Student: The target is the PDZ domain of rat PDZ domain-containing protein 2.

Target sequence: CVEVLKTSAGLGLSLDGGKSSVSGEGPLVIKRVYKGGAAERAGTIEAGDEILAINGKPLVGLVHFDAWNIMKSVPEGPVQLVIRKH

Starting binder: SPEEEELEDVVIQFFKSLKNEGVNAKEAEREYERFIRRFRKVVKGDDKRIVRRIIRLAERIFKRFMRYLRKNQ

Folding the sequences together gives this model.
């Protein structure tokens, strides 16, 4: 579990993936960790890592839009991410 | 910008999902209307200039996608 301090600029992550109706699979994978962003400051998050949950809420099995909406709605401040290292 | 890239990713993933589903033109139109309605609601608080650019991008991709689908009837 990794703590990220979410700011008004967000988590500082770009995401790829999400559930596909064709395969039913679709890990939510970090595409990019922005320079100067909250995720970079946390220090253990890298492109290629999978995000499994945010503040105890599972993201596994969600389409990209739904996972994005959950992450966007999380309040500023400390956020707990569950990460699977690539 | 990071904010713009985030919104671009959401749009791109939507169309990738449609392509993978093999939808017909009617299904694509219905799913696009639903997506745009939901997307606009979520981004109401975002920078209006960025949102406008992303909506235009989505419309361009959608028009191209619909042309492709209709050609293959």
């Amino acid at each position: 579990c990794v703590e990220v301090l979410k700011t008004s600029a967000g988590l500082g992550l770009s995401l790829d993936g999400g559930k596909s109706s064709v395969s039913g699979e679709g890990p939510l994978v970090i595409k990019r960790v922005y320079k100067g962003g909250a995720a970079e400051r946390a220090g253990t998050i890298e492109a290629g890592d999978e995000i499994l949950a945010i503040n105890g809420k599972p993201l596994v099995g969600l389409v990209h839009f739904d996972a994005w909406n959950i992450m966007k709605s999380v309040p500023e401040g400390p956020v707990q991410l569950v990460i699977r290292k690539h | 910008s990071p904010e713009e890239e985030e919104l671009e990713d959401v749009v791109i993933q939507f169309f990738k999902s449609l392509k993978n589903e093999g939808v017909n033109a009617k299904e694509a139109e219905r799913e696009y209307e639903r997506f745009i309605r939901r997307f606009r609601k979520v981004v109401k608080g975002d920078d209006k200039r960025i949102v406008r650019r992303i909506i235009r991008l989505a419309e361009r991709i959608f028009k191209r996608f619909m042309r492709y689908l209709r050609k293959n009837q």

Tutor: All the structures and binding outcomes we discuss are computed predictions, not laboratory measurements.

Student: What does P2W+R38W do to the starting binder?

Tutor: Binder P2 rests against target Y34, while binder R38 lies on target F65 and forms a salt bridge with D66. Computed binding goes down sharply, so the starting design remains the incumbent. The mutant cannot be placed reliably on the target, which leaves no contacts to show which tryptophan is responsible.

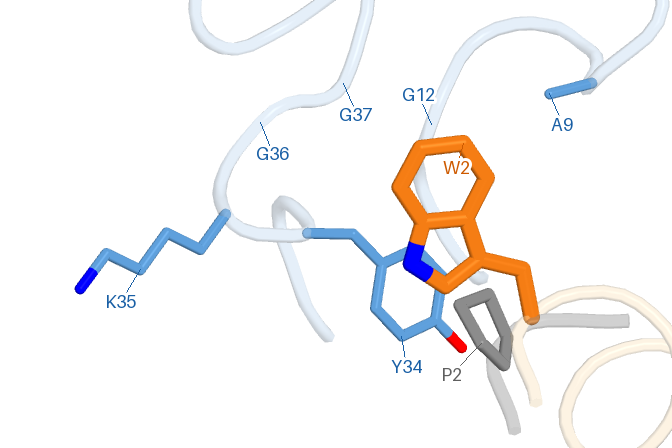
P2W near target Y34 and K35, with the old side chain in gray, the new one in orange and target residues in blue. Each close-up shows one of several predicted models, with close polar atoms joined by dashes; the text goes by what most predictions agree on, which may be fewer bonds.

Student: How about Q13F+V43I?

Tutor: Binder Q13 hydrogen-bonds to target D16 and touches G17 and H64; binder V43 meets target W68. Predicted binding is about the same, and the incumbent stays. F13 keeps the G17 and H64 contacts without the hydrogen bond, and I43 only grazes target W68 and K72. The ring's packing may offset the lost bond.

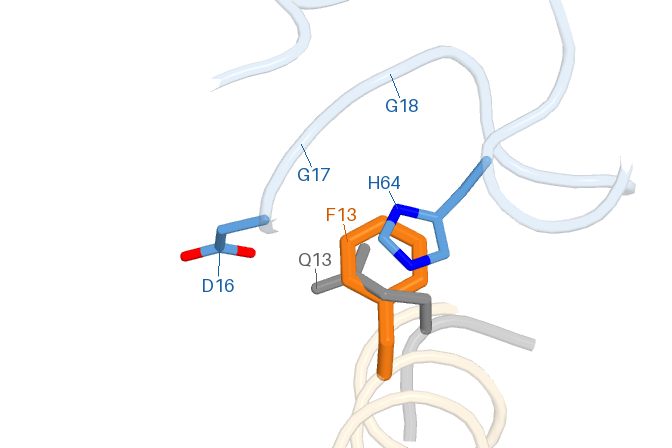
Q13F beside target D16, G17 and H64.

Student: And V42A?

Tutor: V42, in the binder's second helix, sits against target F65, W68, N69 and K72. The mutant is predicted to bind better and becomes the incumbent. A42 touches only W68, and binder V43 loses its contact there. Fewer contacts do not readily explain a gain, though a smaller side chain may let the helices settle together more comfortably.

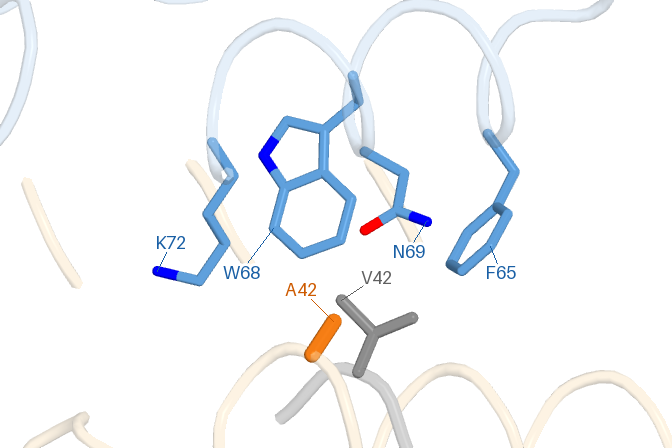
V42A facing target F65, W68, N69 and K72.

Student: What happens with V10K?

Tutor: V10, in the binder's first helix, nestles against target F65 and W68. Lysine is computed to be unfavorable. It hydrogen-bonds to target H64 and still reaches W68, but both it and binder F39 lose touch with F65. A long, charged side chain probably suits this aromatic patch poorly.

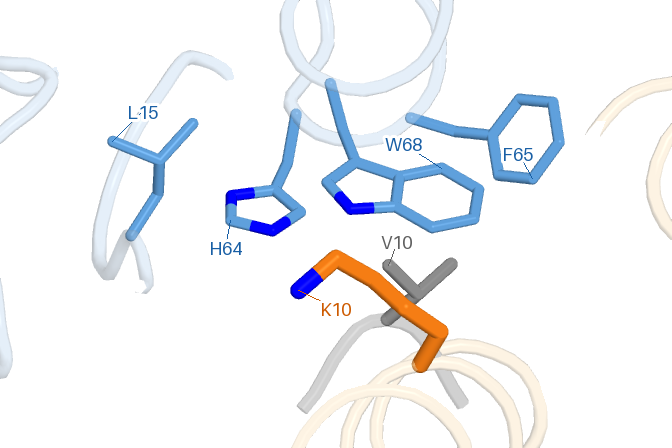
V10K among target H64, F65 and W68.

Student: What about Q13N+E29R?

Tutor: Binder Q13 bonds to target D16 and leans on H64, while binder E29 has no lasting target contact. Computed binding goes up, and both substitutions are carried forward. N13 keeps those partners and adds a hydrogen bond to the backbone of target G17, and binder D9 gains one to the backbone of target L15. The shorter amide plausibly fits more closely. R29 makes no steady contact, but this pair cannot separate the two effects.

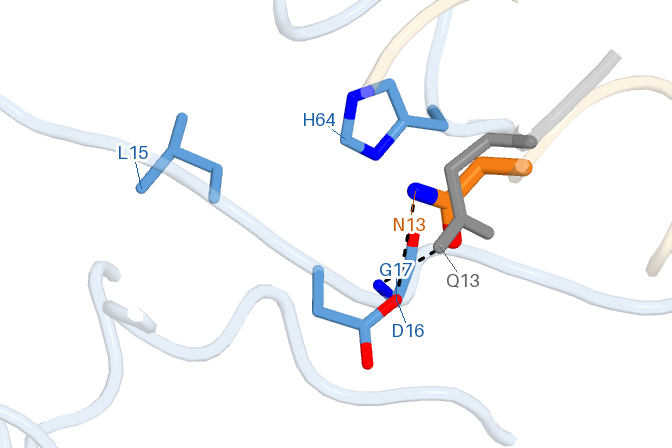
Q13N with target L15, D16, G17 and H64.

Student: How does D9P fare?

Tutor: Binder D9 hydrogen-bonds to target S14 and the L15 backbone, and pairs with the charge of K31. Proline is predicted to diminish binding. It only brushes target S14, L15 and H64, and binder E6 lets go of target W68. Since proline lacks a backbone amide hydrogen, it may also distort the first helix.

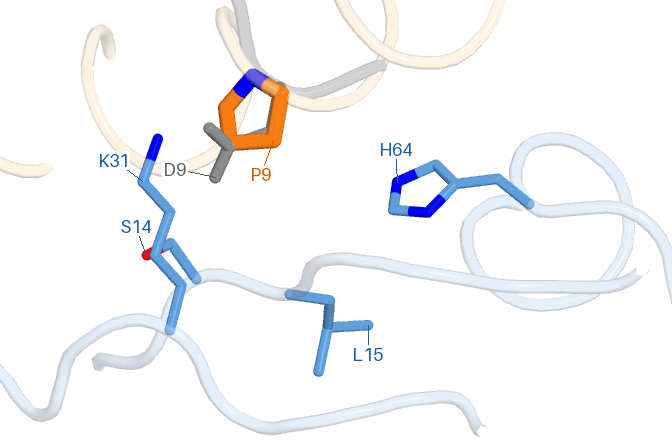
D9P near target S14, L15, K31 and H64.

Student: And the pair N20H+R38L?

Tutor: Binder N20 touches target V22, and binder R38 spans target F65 and D66. This mutant is predicted to bind worse than the incumbent. H20 shifts to target S20 and hydrogen-bonds there, while L38 keeps F65 but cannot pair with D66. The missing salt bridge is a plausible cause, though either substitution could contribute.

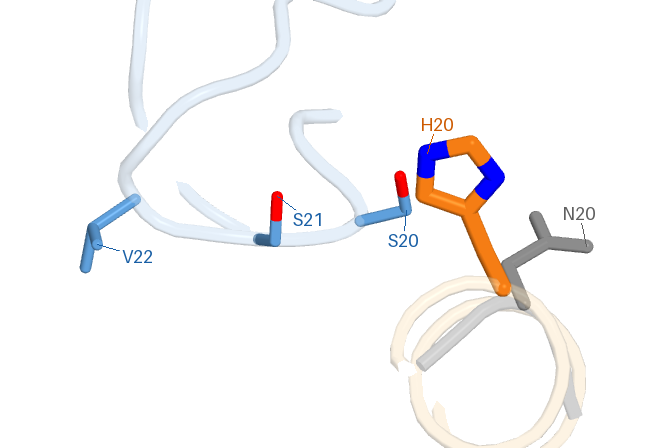
N20H beside target loop residues S20, S21 and V22.

Student: What does S17Y do?

Tutor: Binder S17, in the first helix, just skims target K19. Tyrosine is expected to enhance affinity greatly, and this mutant takes over as the incumbent. The ring lies against target S20 and V63, and binder E21 gains a hydrogen bond to the backbone of target S21. Tyrosine seems to fill a space between target loops that serine cannot span, outweighing a few losses such as binder N13's bond to target G17.

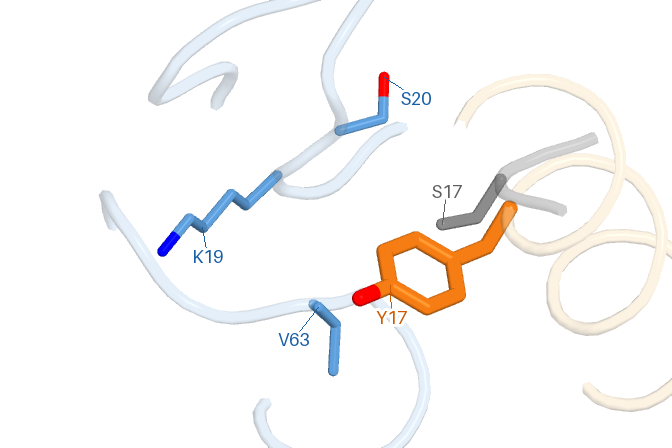
S17Y with target K19, S20 and V63.

Student: What if N13Q puts the glutamine back?

Tutor: Binder N13 now bonds to target D16 and touches H64. Computed binding goes down. Q13 has the same partners, so the contacts do not explain the difference. This single substitution does, however, support asparagine as a contributor to the earlier gain with Q13N+E29R.

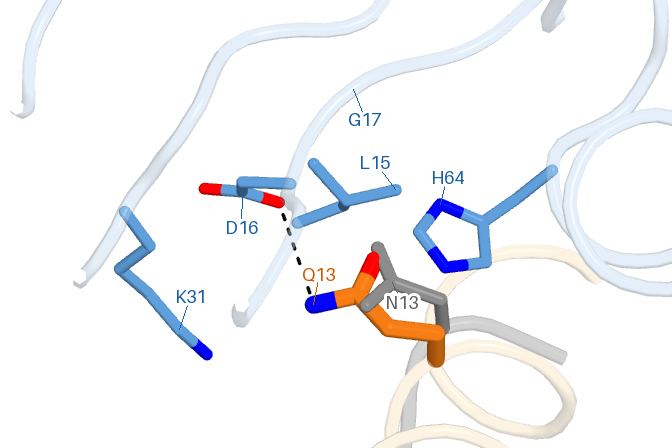
N13Q near target D16, G17 and H64.

Student: How about D9I+R38M?

Tutor: Binder D9 has its polar links to target S14, L15 and K31, and binder R38 contacts target F65 and D66. The pair is expected to reduce affinity. I9 merely rests on K31 and M38 on F65, so both salt bridges disappear, along with D9's hydrogen bonds. The cost could come from either site.

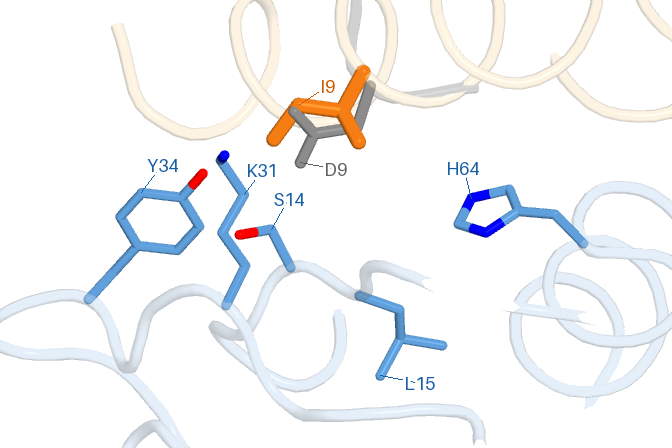
D9I beside target S14, L15 and K31.

Student: What does V10K do in the current incumbent?

Tutor: Binder V10 still sits against target F65 and W68. Here lysine is predicted to diminish binding greatly. Again it trades F65 for a hydrogen bond to target H64, and now binder D9 loses its bonds to target S14 and L15. In both backgrounds, a new polar contact appears to be poor compensation for compact hydrophobic packing.

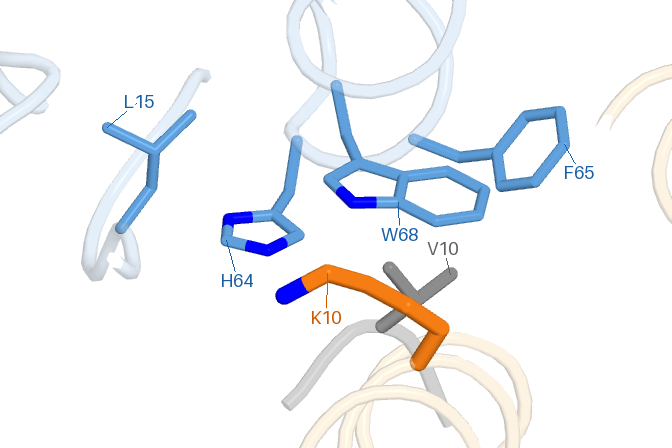
V10K surrounded by target L15, H64, F65 and W68.

Student: And D9W?

Tutor: That replaces the aspartate bonded to target S14, L15 and K31. Computed binding hardly moves, so the incumbent stands. W9 simply lies against K31. The aspartate's polar network is apparently replaceable, perhaps because a broad ring along the lysine's hydrocarbon stem makes up for it.

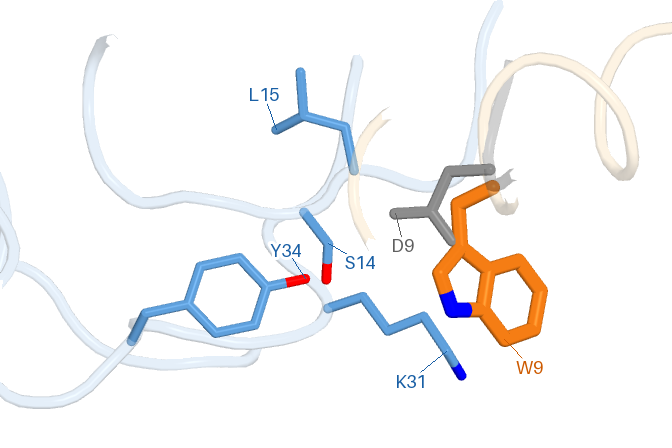
D9W near target S14, L15, K31 and Y34.

Student: What comes of P2A+N13Q?

Tutor: Binder P2 touches target Y34, and binder N13 engages target D16 and H64. The combination is computed to be unfavorable. A2 still meets Y34, while Q13 keeps H64 but loses the D16 bond. Glutamine is the likelier cause, given its result alone, although alanine is not cleared.

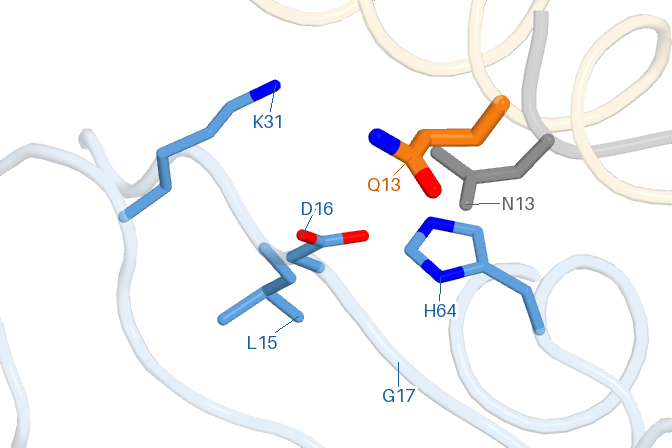
N13Q with target L15, D16 and H64.

Student: How does E6Y+D9L compare?

Tutor: Binder E6 hydrogen-bonds to target W68, and binder D9 holds target S14, L15 and K31. The mutant is predicted to bind far worse. Y6 both bonds to and lies against W68, while L9 retains only a nonpolar contact with K31. Farther along, binder N20 leaves target V22, and binder E21 loses its bond to the backbone of target S21. With other contacts forming nearby, the first helix may have shifted, but neither substitution can be singled out.

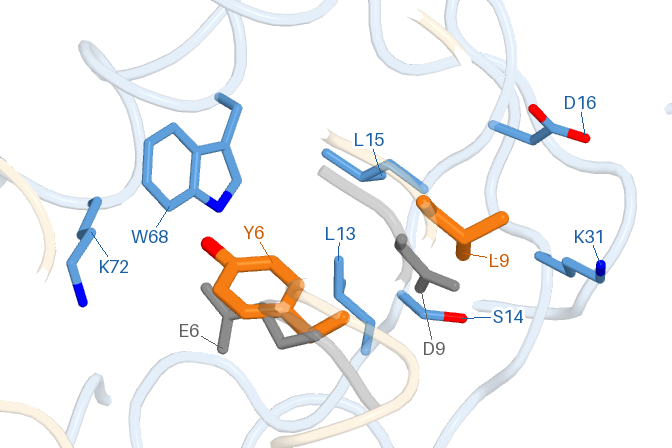
E6Y and D9L with target S14, L15, K31 and W68.

Student: What about D46F?

Tutor: D46, in a binder loop, forms a salt bridge with target K72. Expected affinity is essentially unchanged, and the incumbent is kept. F46 settles against target W68 and K72, while binder F39 loses its W68 contact. This looks like an even exchange of charge pairing for nonpolar contact.

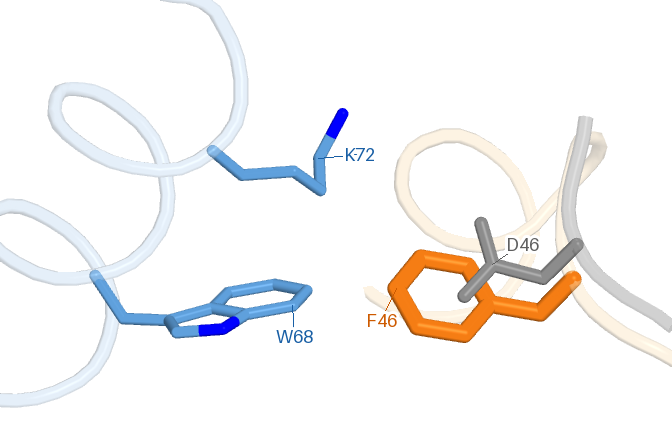
D46F beside target W68 and K72.

Student: And D9T+K16T?

Tutor: Binder D9 links to target S14, L15 and K31, whereas binder K16 only grazes target D16. Predicted binding stays about level, so neither substitution is adopted. T9 touches S14, and T16 has no persistent partner. This again suggests that the salt bridge at position 9 is dispensable, unless the two substitutions offset each other.

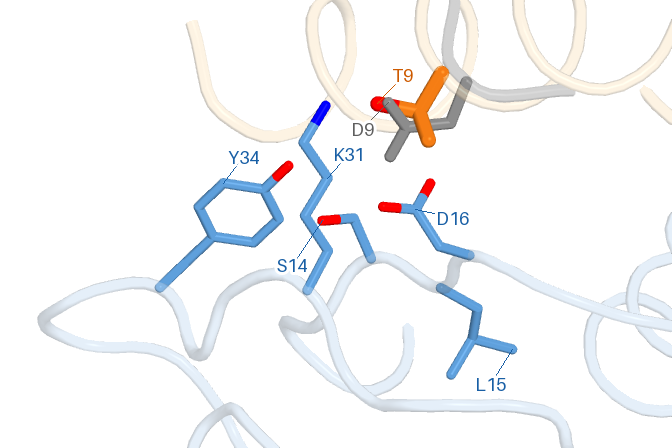
D9T near target S14, L15 and K31.

Student: What is the effect of L7A?

Tutor: Binder L7 presses against target W68. With alanine, computed binding goes down. A7 no longer reaches the target, binder E6 loses its bond to W68, and binder V10 slips off target F65. Leucine's bulk probably both covers the tryptophan and helps position its neighbors.

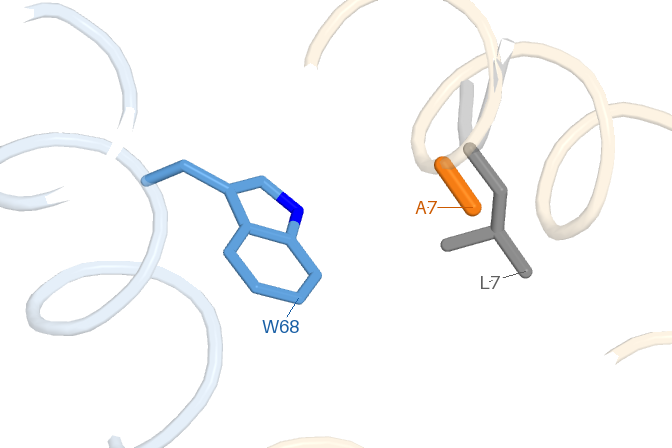
L7A next to target W68.

Student: How about Y17G+F62L?

Tutor: Binder Y17 lies on target S20 and V63; F62, in the binder's third helix, has no steady target contact. The pair is expected to reduce affinity greatly. Neither new residue holds the target, and binder N20 and E21 lose contacts with the nearby target loop. Removing the tyrosine ring is the likely cause, though glycine may also loosen the helix and F62L could affect the fold.

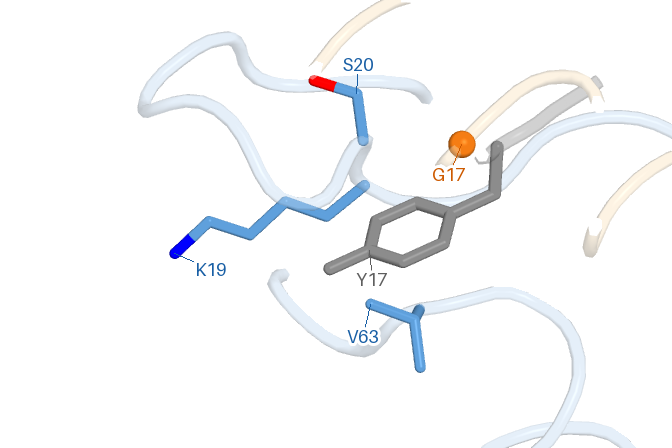
Y17G facing target K19, S20 and V63.

Student: And Y17I?

Tutor: This changes only the tyrosine that meets target S20 and V63. The mutant is predicted to bind much worse. I17 makes glancing contact with target K19 and H64, while binder D9 and N13 lose their hydrogen bonds to the target strand. Hydrophobicity alone seems insufficient, as a short, branched side chain lacks the ring's reach.

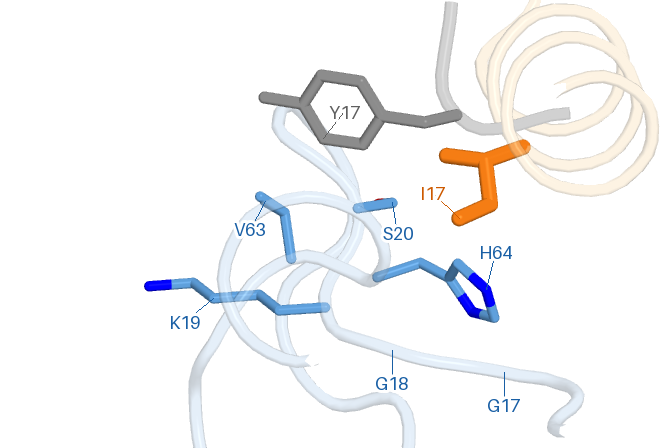
Y17I among target K19, S20, V63 and H64.

Student: Which design comes out best overall?

Tutor: The incumbent carrying Q13N+S17Y+E29R+V42A. It is predicted to bind far better than the starting design, and its interface is modelled with confidence.

Final binder: SPEEEELEDVVINFFKYLKNEGVNAKEARREYERFIRRFRKAVKGDDKRIVRRIIRLAERIFKRFMRYLRKNQ

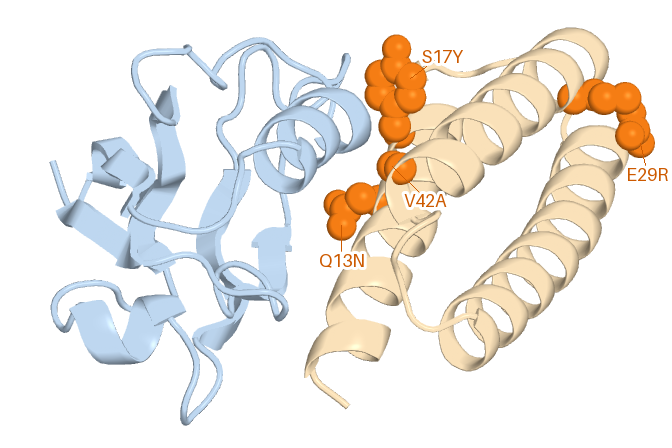
The final complex, with the target in pale blue, the binder in pale orange and the side chains that differ from the start as orange spheres.

Student: So what does this target want from a binder?

Tutor: The predictions favor nonpolar cover for target F65 and W68, supplied by binder L7, V10, F35 and F39, with a small alanine at 42. They strongly favor tyrosine at binder position 17, reaching target S20 and V63, and prefer asparagine to glutamine at 13, opposite target D16. Binder N20 and E21 extend the interface along the target loop. Keeping binder R38 paired with target D66 also looks prudent, although it is only ever replaced alongside another substitution.

There is more freedom at binder position 46, which accepts phenylalanine, and at 9, which accepts tryptophan and, in one pair, threonine. The predictions disfavor proline at 9, as well as the pairs that put isoleucine or leucine there. Above all, they argue against placing lysine at 10, trimming L7 to alanine, or giving up the ring at 17.